# Substitutions in a nanobody designed against glutaredoxin

The target was glutaredoxin from Alteromonadales.

Target sequence: MNKTPTQEDSLTLYHFVGCPFCTIAISPIKKLNLNVEMRDTMQNPQYRAELVKAMGRGTVPVLKIVAKDGTEKWLPESRDIAKYLEQKYG

Starting nanobody, numbered sequentially along the chain: QVQLAESGGGLVQPGGSLRLSCSASGGFDDVYINGWYRQAPGKQRELVASIFVFSSGGTNYADSVKGRFTISRDNVEKRVYLEMNNLKPEDTAVYYCNAEASSRSYWGQGTQVTVSS

A model of the two together, with the target as the first chain:
């Protein structure tokens, strides 16, 4: 059942399967039923390259936030990602 | 409500530096991002730099200003800065301070930056 007609930002989480810090960011995504594209940086080297270009390093998790007007923001750190998602969508 | 005021704009020669400052009055309770945007005549407003108010202080920059501009935030004074170095004529624009909150966006009235050719 689709629940997020009010989610206007495009959200992408850079992560990899088995990353323990990534679970902290994923928890509110599931709880709030958000539409988030998952980009696994270990399975796809182009995703790691995108992350390094934006952030200067390949550390995950990172949330890419794209507004309706196309502006991009990149938020590192699992706990800050979780806090942002709870504050914005909670 | 939050009110934002920019300062530090002016006329500068190419290669010069300016420091923009943004002060805020009123409540800040749910702001999660501060930013600087700019608008040149005949162009759309574009993001220059942003900073998250969280412990990481995550920053984002437009490609055109990376390595030349630095955003920072004073959490005690609730003041946001944009250090602009190696300024170019294409940086000429009105610069706007921004605060994003869960309920709305807040904008300043803008400060003119002119880089003479």
């Amino acid at each position: 059942m689709n629940k997020t007609p009010t989610q206007e930002d495009s959200l992408t989480l850079y992560h990899f399967v088995g990353c323990p810090f990534c679970t902290i960011a994923i928890s509110p995504i599931k709880k709030l039923n958000l539409n988030v594209e998952m980009r696994d940086t270990m399975q796809n080297p182009q995703y790691r390259a995108e992350l390094v270009k934006a952030m200067g390093r390949g550390t995950v998790p990172v949330l890419k936030i794209v507004a309706k007007d196309g502006t991009e923001k990149w938020l590192p750190e699992s706990r800050d990602i979780a806090k942002y998602l709870e504050q914005k969508y909670g | 409500q939050v009110q934002l005021a920019e300062s530090g704009g002016g006329l500068v020669q190419p290669g010069g530096s300016l420091r923009l400052s943004c002060s805020a009055s009123g409540g800040f309770d749910d702001v999660y991002i501060n930013g600087w945007y700019r608008q040149a005549p005949g162009k759309q407003r574009e993001l220059v730099a942003s900073i998250f108010v969280f412990s990481s202080g995550g920053t984002n920059y437009a490609d055109s200003v990376k390595g030349r501009f630095t955003i920072s935030r004073d959490n005690v004074e609730k003041r946001v800065y944009l250090e602009m170095n190696n300024l170019k004529p294409e940086d000429t624009a009105v610069y706007y301070c921004n605060a994003e909150a869960s309920s709305r966006s807040y904008w300043g009235q803008g400060t003119q930056v002119t880089v003479s050719s």

All structures and effects on binding are a prediction model's estimates, presumably reasonable but not measured.

## 1. I33P

In the binder's CDR1, I33 rested against target K73 and was replaced with proline. Predicted binding was much weaker than for the starting design, and no reliable complex emerged. Proline restricts the backbone and lacks an amide hydrogen, so it may have distorted this segment.

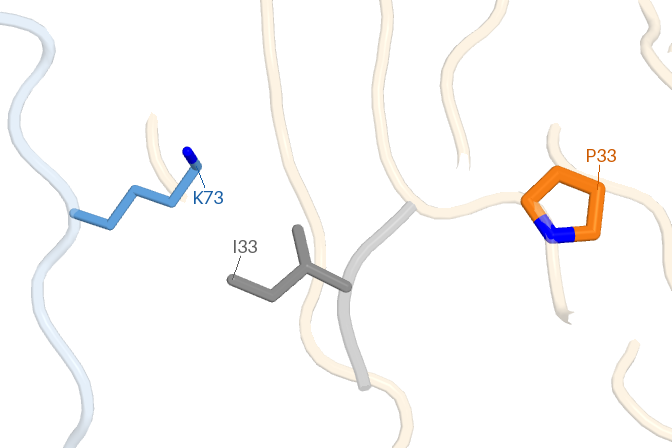
I33P overlaid on the earlier design's pose, with the old side chain in gray, the new one in orange and target K73 in blue. In every panel, a dashed line is a polar contact in that particular model; the text goes by what most predictions agree on, which may be fewer bonds.

## 2. V31I

Binder V31, a CDR1 residue that only grazed target Q87, was enlarged to isoleucine. This design was predicted to bind more tightly and became the best design so far. I31 made no lasting target contact. In CDR2, S55 settled against target D80, while F54 lost contact with target L75, and S56 lost contact with target E77 and its backbone hydrogen bond to D80. These shifts did not explain the gain.

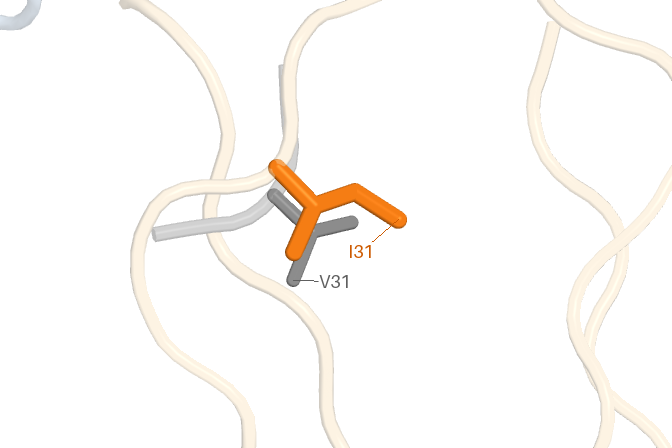
V31I, with no target residue near enough to be drawn.

## 3. F52L

Leucine replaced F52 in the binder's CDR2, whose ring lay against target I65, K73, L75 and Y84. The design was predicted to bind far worse than the best design so far and could not be placed reliably on the target. Although also hydrophobic, leucine probably could not fill this largely nonpolar patch as the broad, flat ring did.

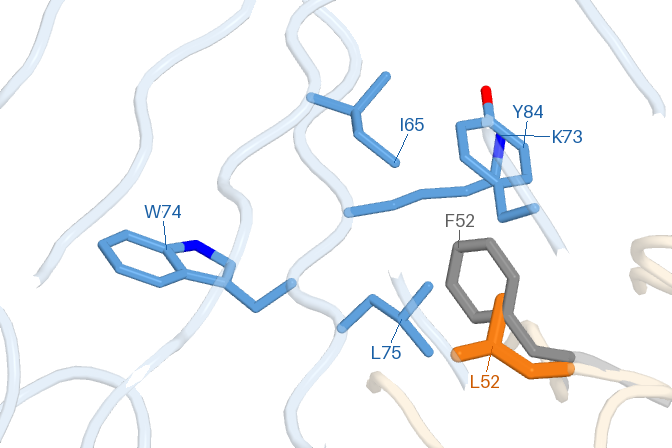
F52L overlaid on the earlier pose, with target I65, K73, W74, L75 and Y84.

## 4. S50D

Binder S50, in CDR2, touched target K73 and was changed to aspartate. The substitution was expected to reduce affinity sharply. D50 formed a salt bridge with K73, and binder F54 regained contact with target L75. In the binder's framework, however, Y37 lost its hydrogen bond to K73, and L47 lost contact with target T71 and K73. The new charge pair apparently did not compensate for disturbing the arrangement around the lysine.

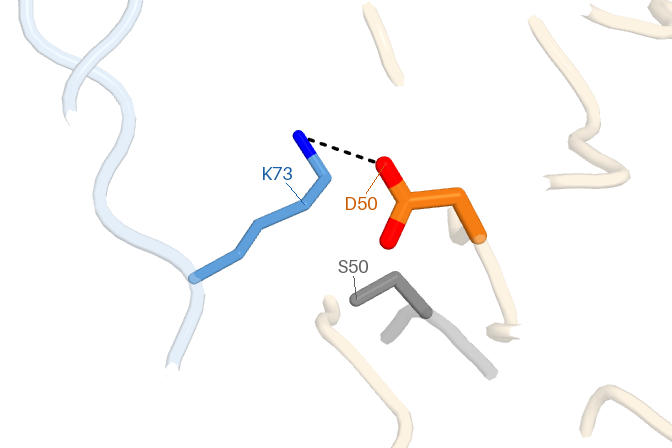
S50D beside target K73.

## 5. S55G

Glycine replaced S55, a CDR2 residue that lay against target D80 and hydrogen-bonded to it. Predicted binding was weaker. G55 kept only marginal contact with D80, although binder S56 gained two hydrogen bonds to that aspartate. Losing the hydroxyl and making the loop more flexible may both have contributed.

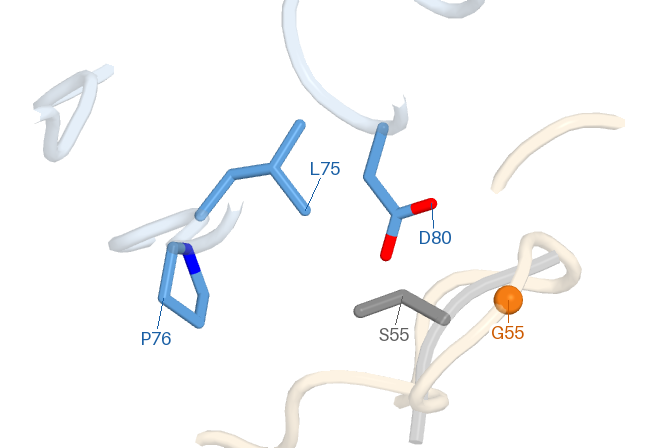
S55G with target L75, P76 and D80.

## 6. F52E

Binder F52, in contact with target I65, K73, L75 and Y84, was changed to glutamate. The design was predicted to bind much more weakly, and its binding mode was uncertain. Despite the nearby lysine, a carboxylate was probably costly to bury here and no substitute for the ring's nonpolar surface.

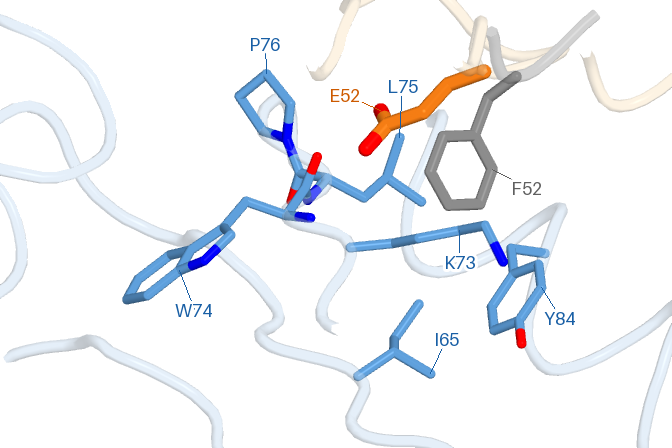
F52E overlaid on the earlier pose, among target residues including I65, K73, L75 and Y84.

## 7. Y32E

In CDR1, Y32 lay across Y84, Q87 and K88 on a target helix and was replaced with glutamate. A large loss of affinity was predicted, with no well-defined complex. Glutamate could in principle pair with K88, but the close fit of the tyrosine ring seemed to matter more than complementary charge.

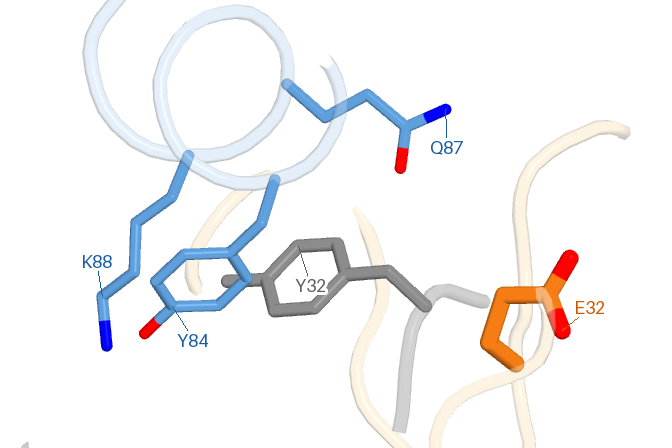
Y32E overlaid on the earlier pose, with target Y84, Q87 and K88.

## 8. S50R

Arginine was introduced at binder S50, which touched target K73. Predicted binding was far weaker, and the nanobody had no dependable placement. A long, positive side chain would probably crowd and repel the lysine. Together with S50D, this suggested that the position suited a small, neutral residue.

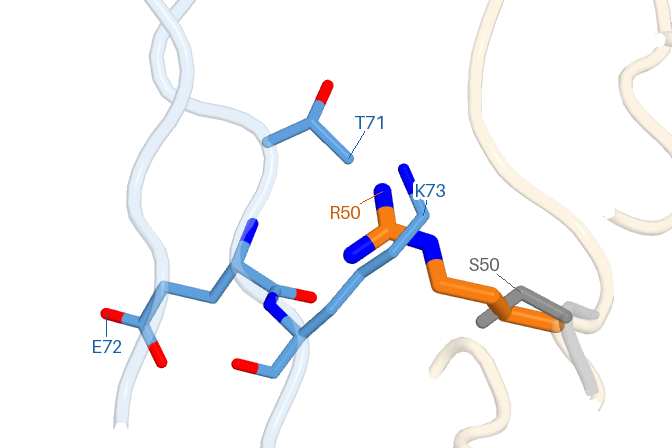
S50R overlaid on the earlier pose, with target T71, E72 and K73.

## 9. S56W

Binder S56, in CDR2, only brushed target D80 in the best design so far and was exchanged for tryptophan. This design was predicted to bind much worse, leaving no trustworthy contacts to examine. The bulky indole may not have fitted between the loop and the charged surface around target E77 and D80.

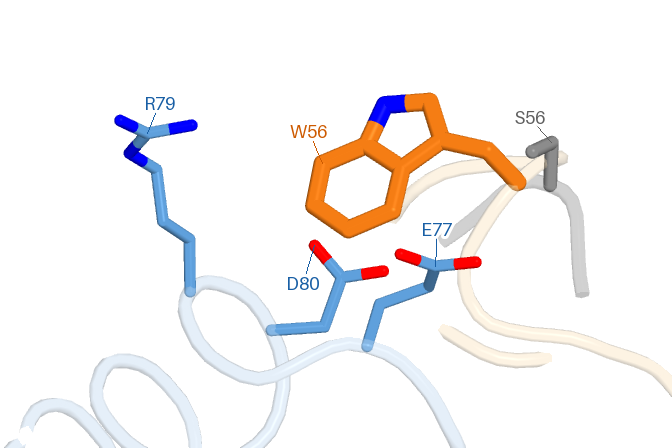
S56W overlaid on the earlier pose, with target E77, R79 and D80.

## 10. Y32R

Arginine took the place of binder Y32, which covered target Y84, Q87 and K88. The substitution was expected to reduce affinity greatly, and no convincing complex was obtained. Repulsion from K88 was possible, but the similar result with glutamate pointed to loss of the tyrosine's fit as the shared cause.

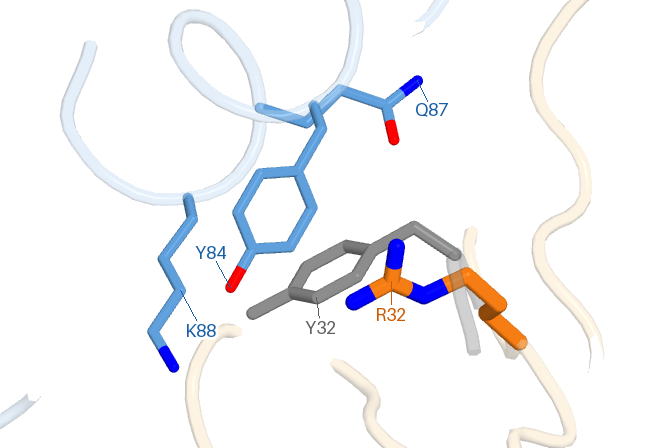
Y32R overlaid on the earlier pose, with target Y84, Q87 and K88.

## 11. I33R and G57S

Two binder substitutions were combined: I33R in CDR1 and G57S in CDR2. I33 had rested on target K73, while G57 had lightly touched target M55 and P76. Predicted binding was much weaker, with no reliable bound arrangement. Arginine may have repelled K73, or serine may have strained the loop, but their effects could not be separated.

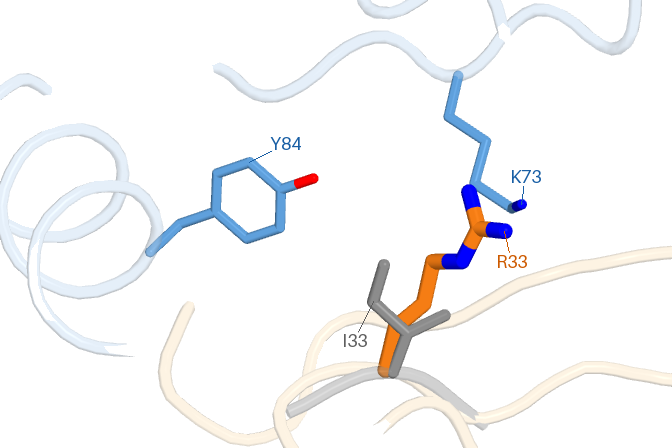
I33R overlaid on the earlier pose, with target K73 and Y84.

## 12. G58A

G58 in the binder's CDR2 made glancing contact with target W74, L75 and P76 and was changed to alanine. Predicted binding was stronger, and this became the best design so far, carrying V31I and G58A. A58 sat against P76. Binder S56 gained contact with target E77 and two hydrogen bonds to target D80, one through the backbone, while binder S55 lost its packing against D80. The added methyl group probably filled a small gap and steadied the loop.

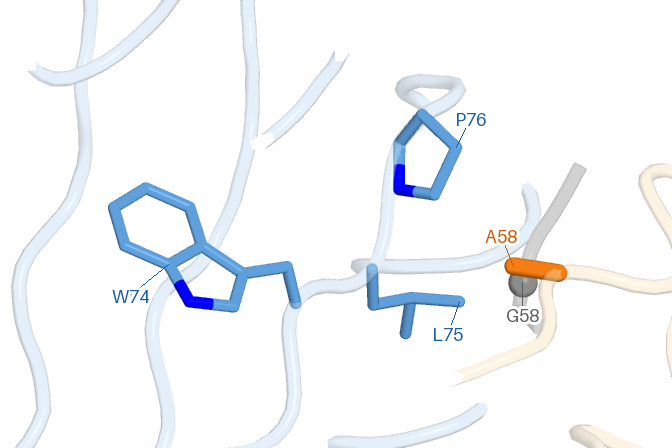
G58A with target W74, L75 and P76.

## 13. S56D and A58K

S56D and A58K placed two charges in CDR2. Binder S56 had touched target E77 and hydrogen-bonded to target D80, and binder A58 had rested on target P76. The design was predicted to bind far more weakly, and its position on the target was unresolved. Aspartate may have been repelled by the two acidic residues, and lysine may have been too large beside P76. Neither substitution was tested alone.

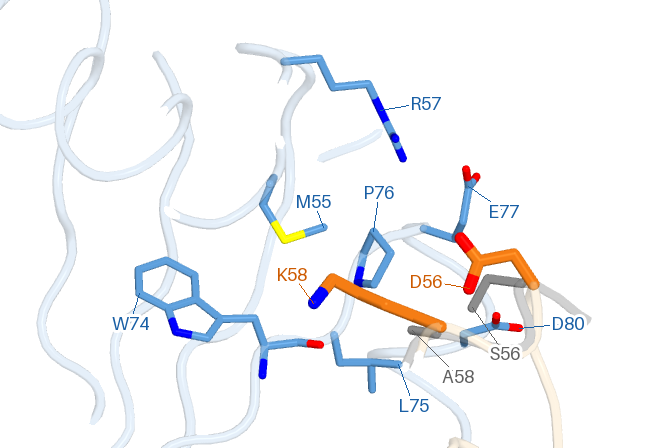
S56D and A58K overlaid on the earlier pose, among target residues including P76, E77 and D80.

## 14. F54R

Arginine replaced F54, a CDR2 residue nestled against target L75, D80, K83 and Y84. Affinity was expected to fall steeply. R54 retained none of those contacts and only skimmed target Q87. In the binder's CDR3, E100 lost its salt bridge to target K88, and S103 lost its hydrogen bond to the K88 backbone. Removing the ring likely loosened the nanobody's hold along the helix.

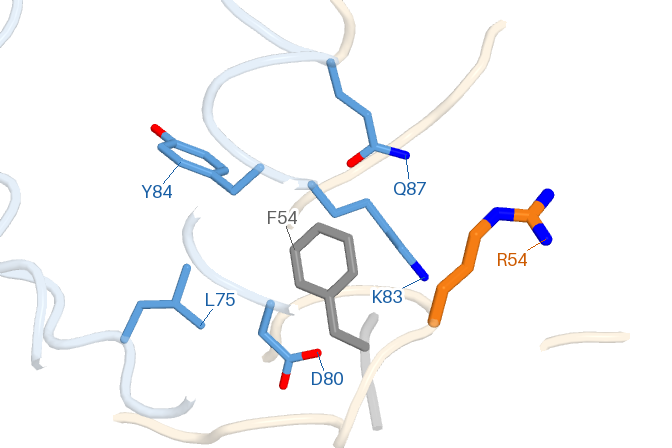
F54R with target L75, D80, K83, Y84 and Q87.

## 15. S105D

Binder S105, in CDR3, had no persistent target contact and was changed to aspartate. Predicted binding was essentially unchanged, and the substitution was not kept. D105 also stayed off the target, which probably explained the tolerance. Binder F54 gained contact with target Q87, while binder S103 lost its hydrogen bond to the backbone of target K88.

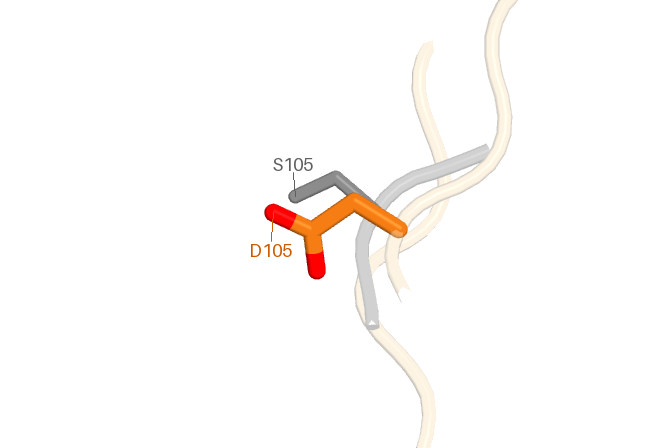
S105D, with no target residue near enough to be drawn.

## 16. F54Y and S102G

This design paired F54Y in CDR2 with S102G in CDR3. F54 had lain against target L75, D80, K83 and Y84, whereas S102 had made no consistent contact. It was predicted to bind better, and both substitutions joined V31I and G58A in the best design so far. Y54 preserved the ring's contacts and added hydrogen bonds to target Q87 and the backbone of Y84. G102 lightly touched target Q87 and K88. The new hydroxyl offered a plausible explanation, but glycine might also have helped CDR3 settle, so neither could be credited alone.

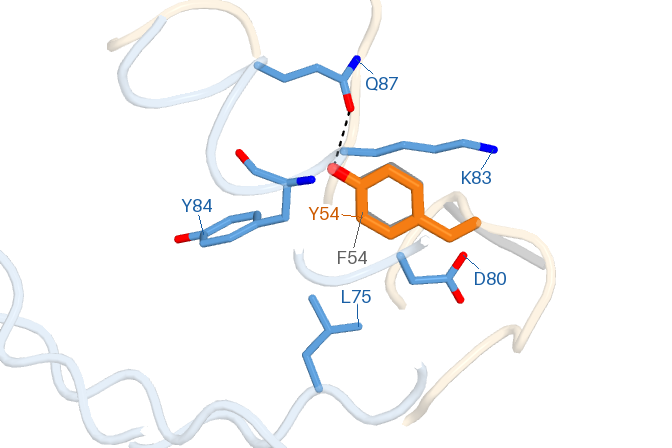
F54Y with target L75, D80, K83, Y84 and Q87.

## 17. Y32W

Binder Y32, still resting on target Y84, Q87 and K88, was enlarged to tryptophan. The design was predicted to bind far worse and yielded no credible complex. Aromatic character alone was apparently insufficient, and all three replacements at this position suggested a need for tyrosine's particular size and shape.

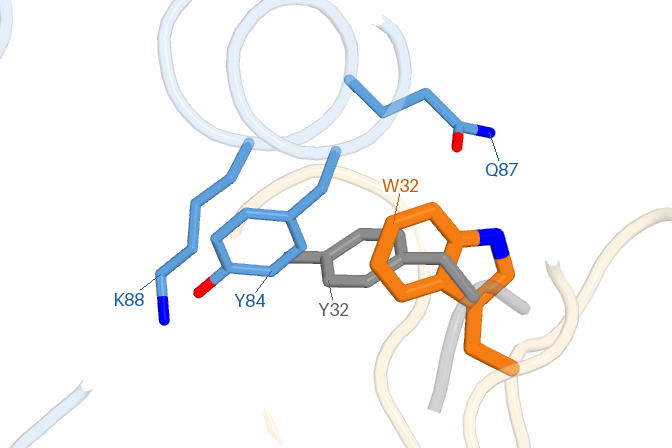
Y32W overlaid on the earlier pose, with target Y84, Q87 and K88.

## 18. D30N

In CDR1, D30 made only faint contact with target Q87 and was replaced with neutral asparagine. Expected affinity stayed about the same, and the substitution was not retained. N30 had no stable target contact, while binder I33 gained one with target Y84. The charge at this peripheral position seemed to matter little.

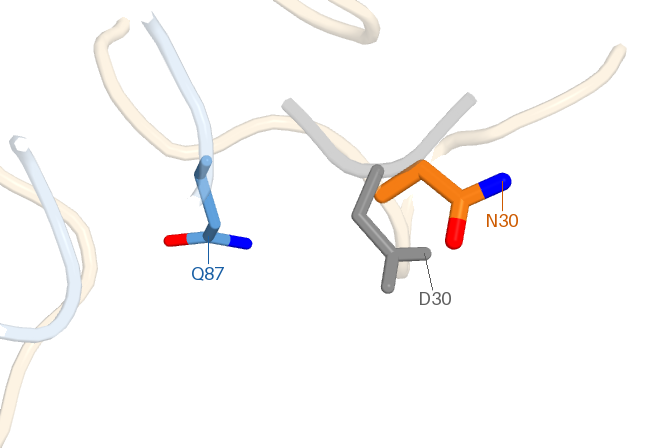
D30N with target Q87.

## The final design and what the predictions favored

Design 16 was the best overall. It carried V31I, F54Y, G58A and S102G, had a confidently modelled interface, and was predicted to bind much more tightly than the starting nanobody.

Final sequence: QVQLAESGGGLVQPGGSLRLSCSASGGFDDIYINGWYRQAPGKQRELVASIFVYSSGATNYADSVKGRFTISRDNVEKRVYLEMNNLKPEDTAVYYCNAEAGSRSYWGQGTQVTVSS

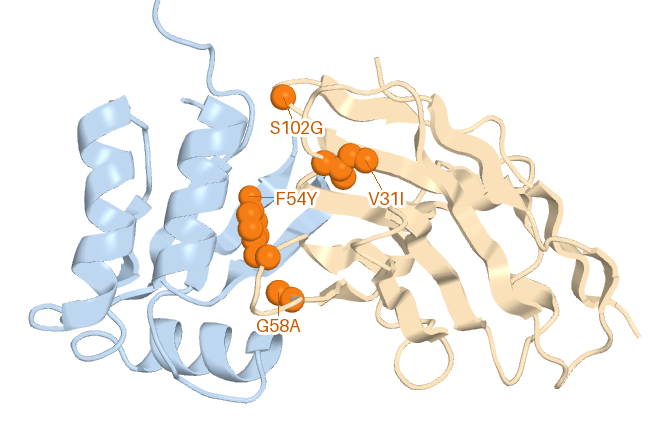
The whole final complex, with the target in pale blue, the binder in pale orange and the side chains that differ from the start as orange spheres.

The predictions favored three well-fitted aromatic rings on the binder, all touching target Y84. Tyrosine at 32 also covered target Q87 and K88, and phenylalanine at 52 met target I65, K73 and L75. Position 54 suited phenylalanine or tyrosine against target L75, D80 and K83, with tyrosine adding hydrogen bonds.

Around these rings, small, neutral CDR2 residues were preferred: serine at 50 beside target K73, serines at 55 and 56 bonding to target D80, and alanine at 58 against target P76. Binder I33, Y37 and N60 also surrounded K73, and binder E100 formed salt bridges with target K73 and K88. Isoleucine was favored over valine at binder position 31, for reasons the contacts did not reveal.

The predictions argued against replacing the rings with charged residues, using leucine at 52 or tryptophan at 32, and introducing either charge at 50, proline at 33, glycine at 55 or bulk at 56. Changes of charge were tolerated only at peripheral binder positions 30 and 105. Within the interface, close fit appeared to count for more than an additional charge pair.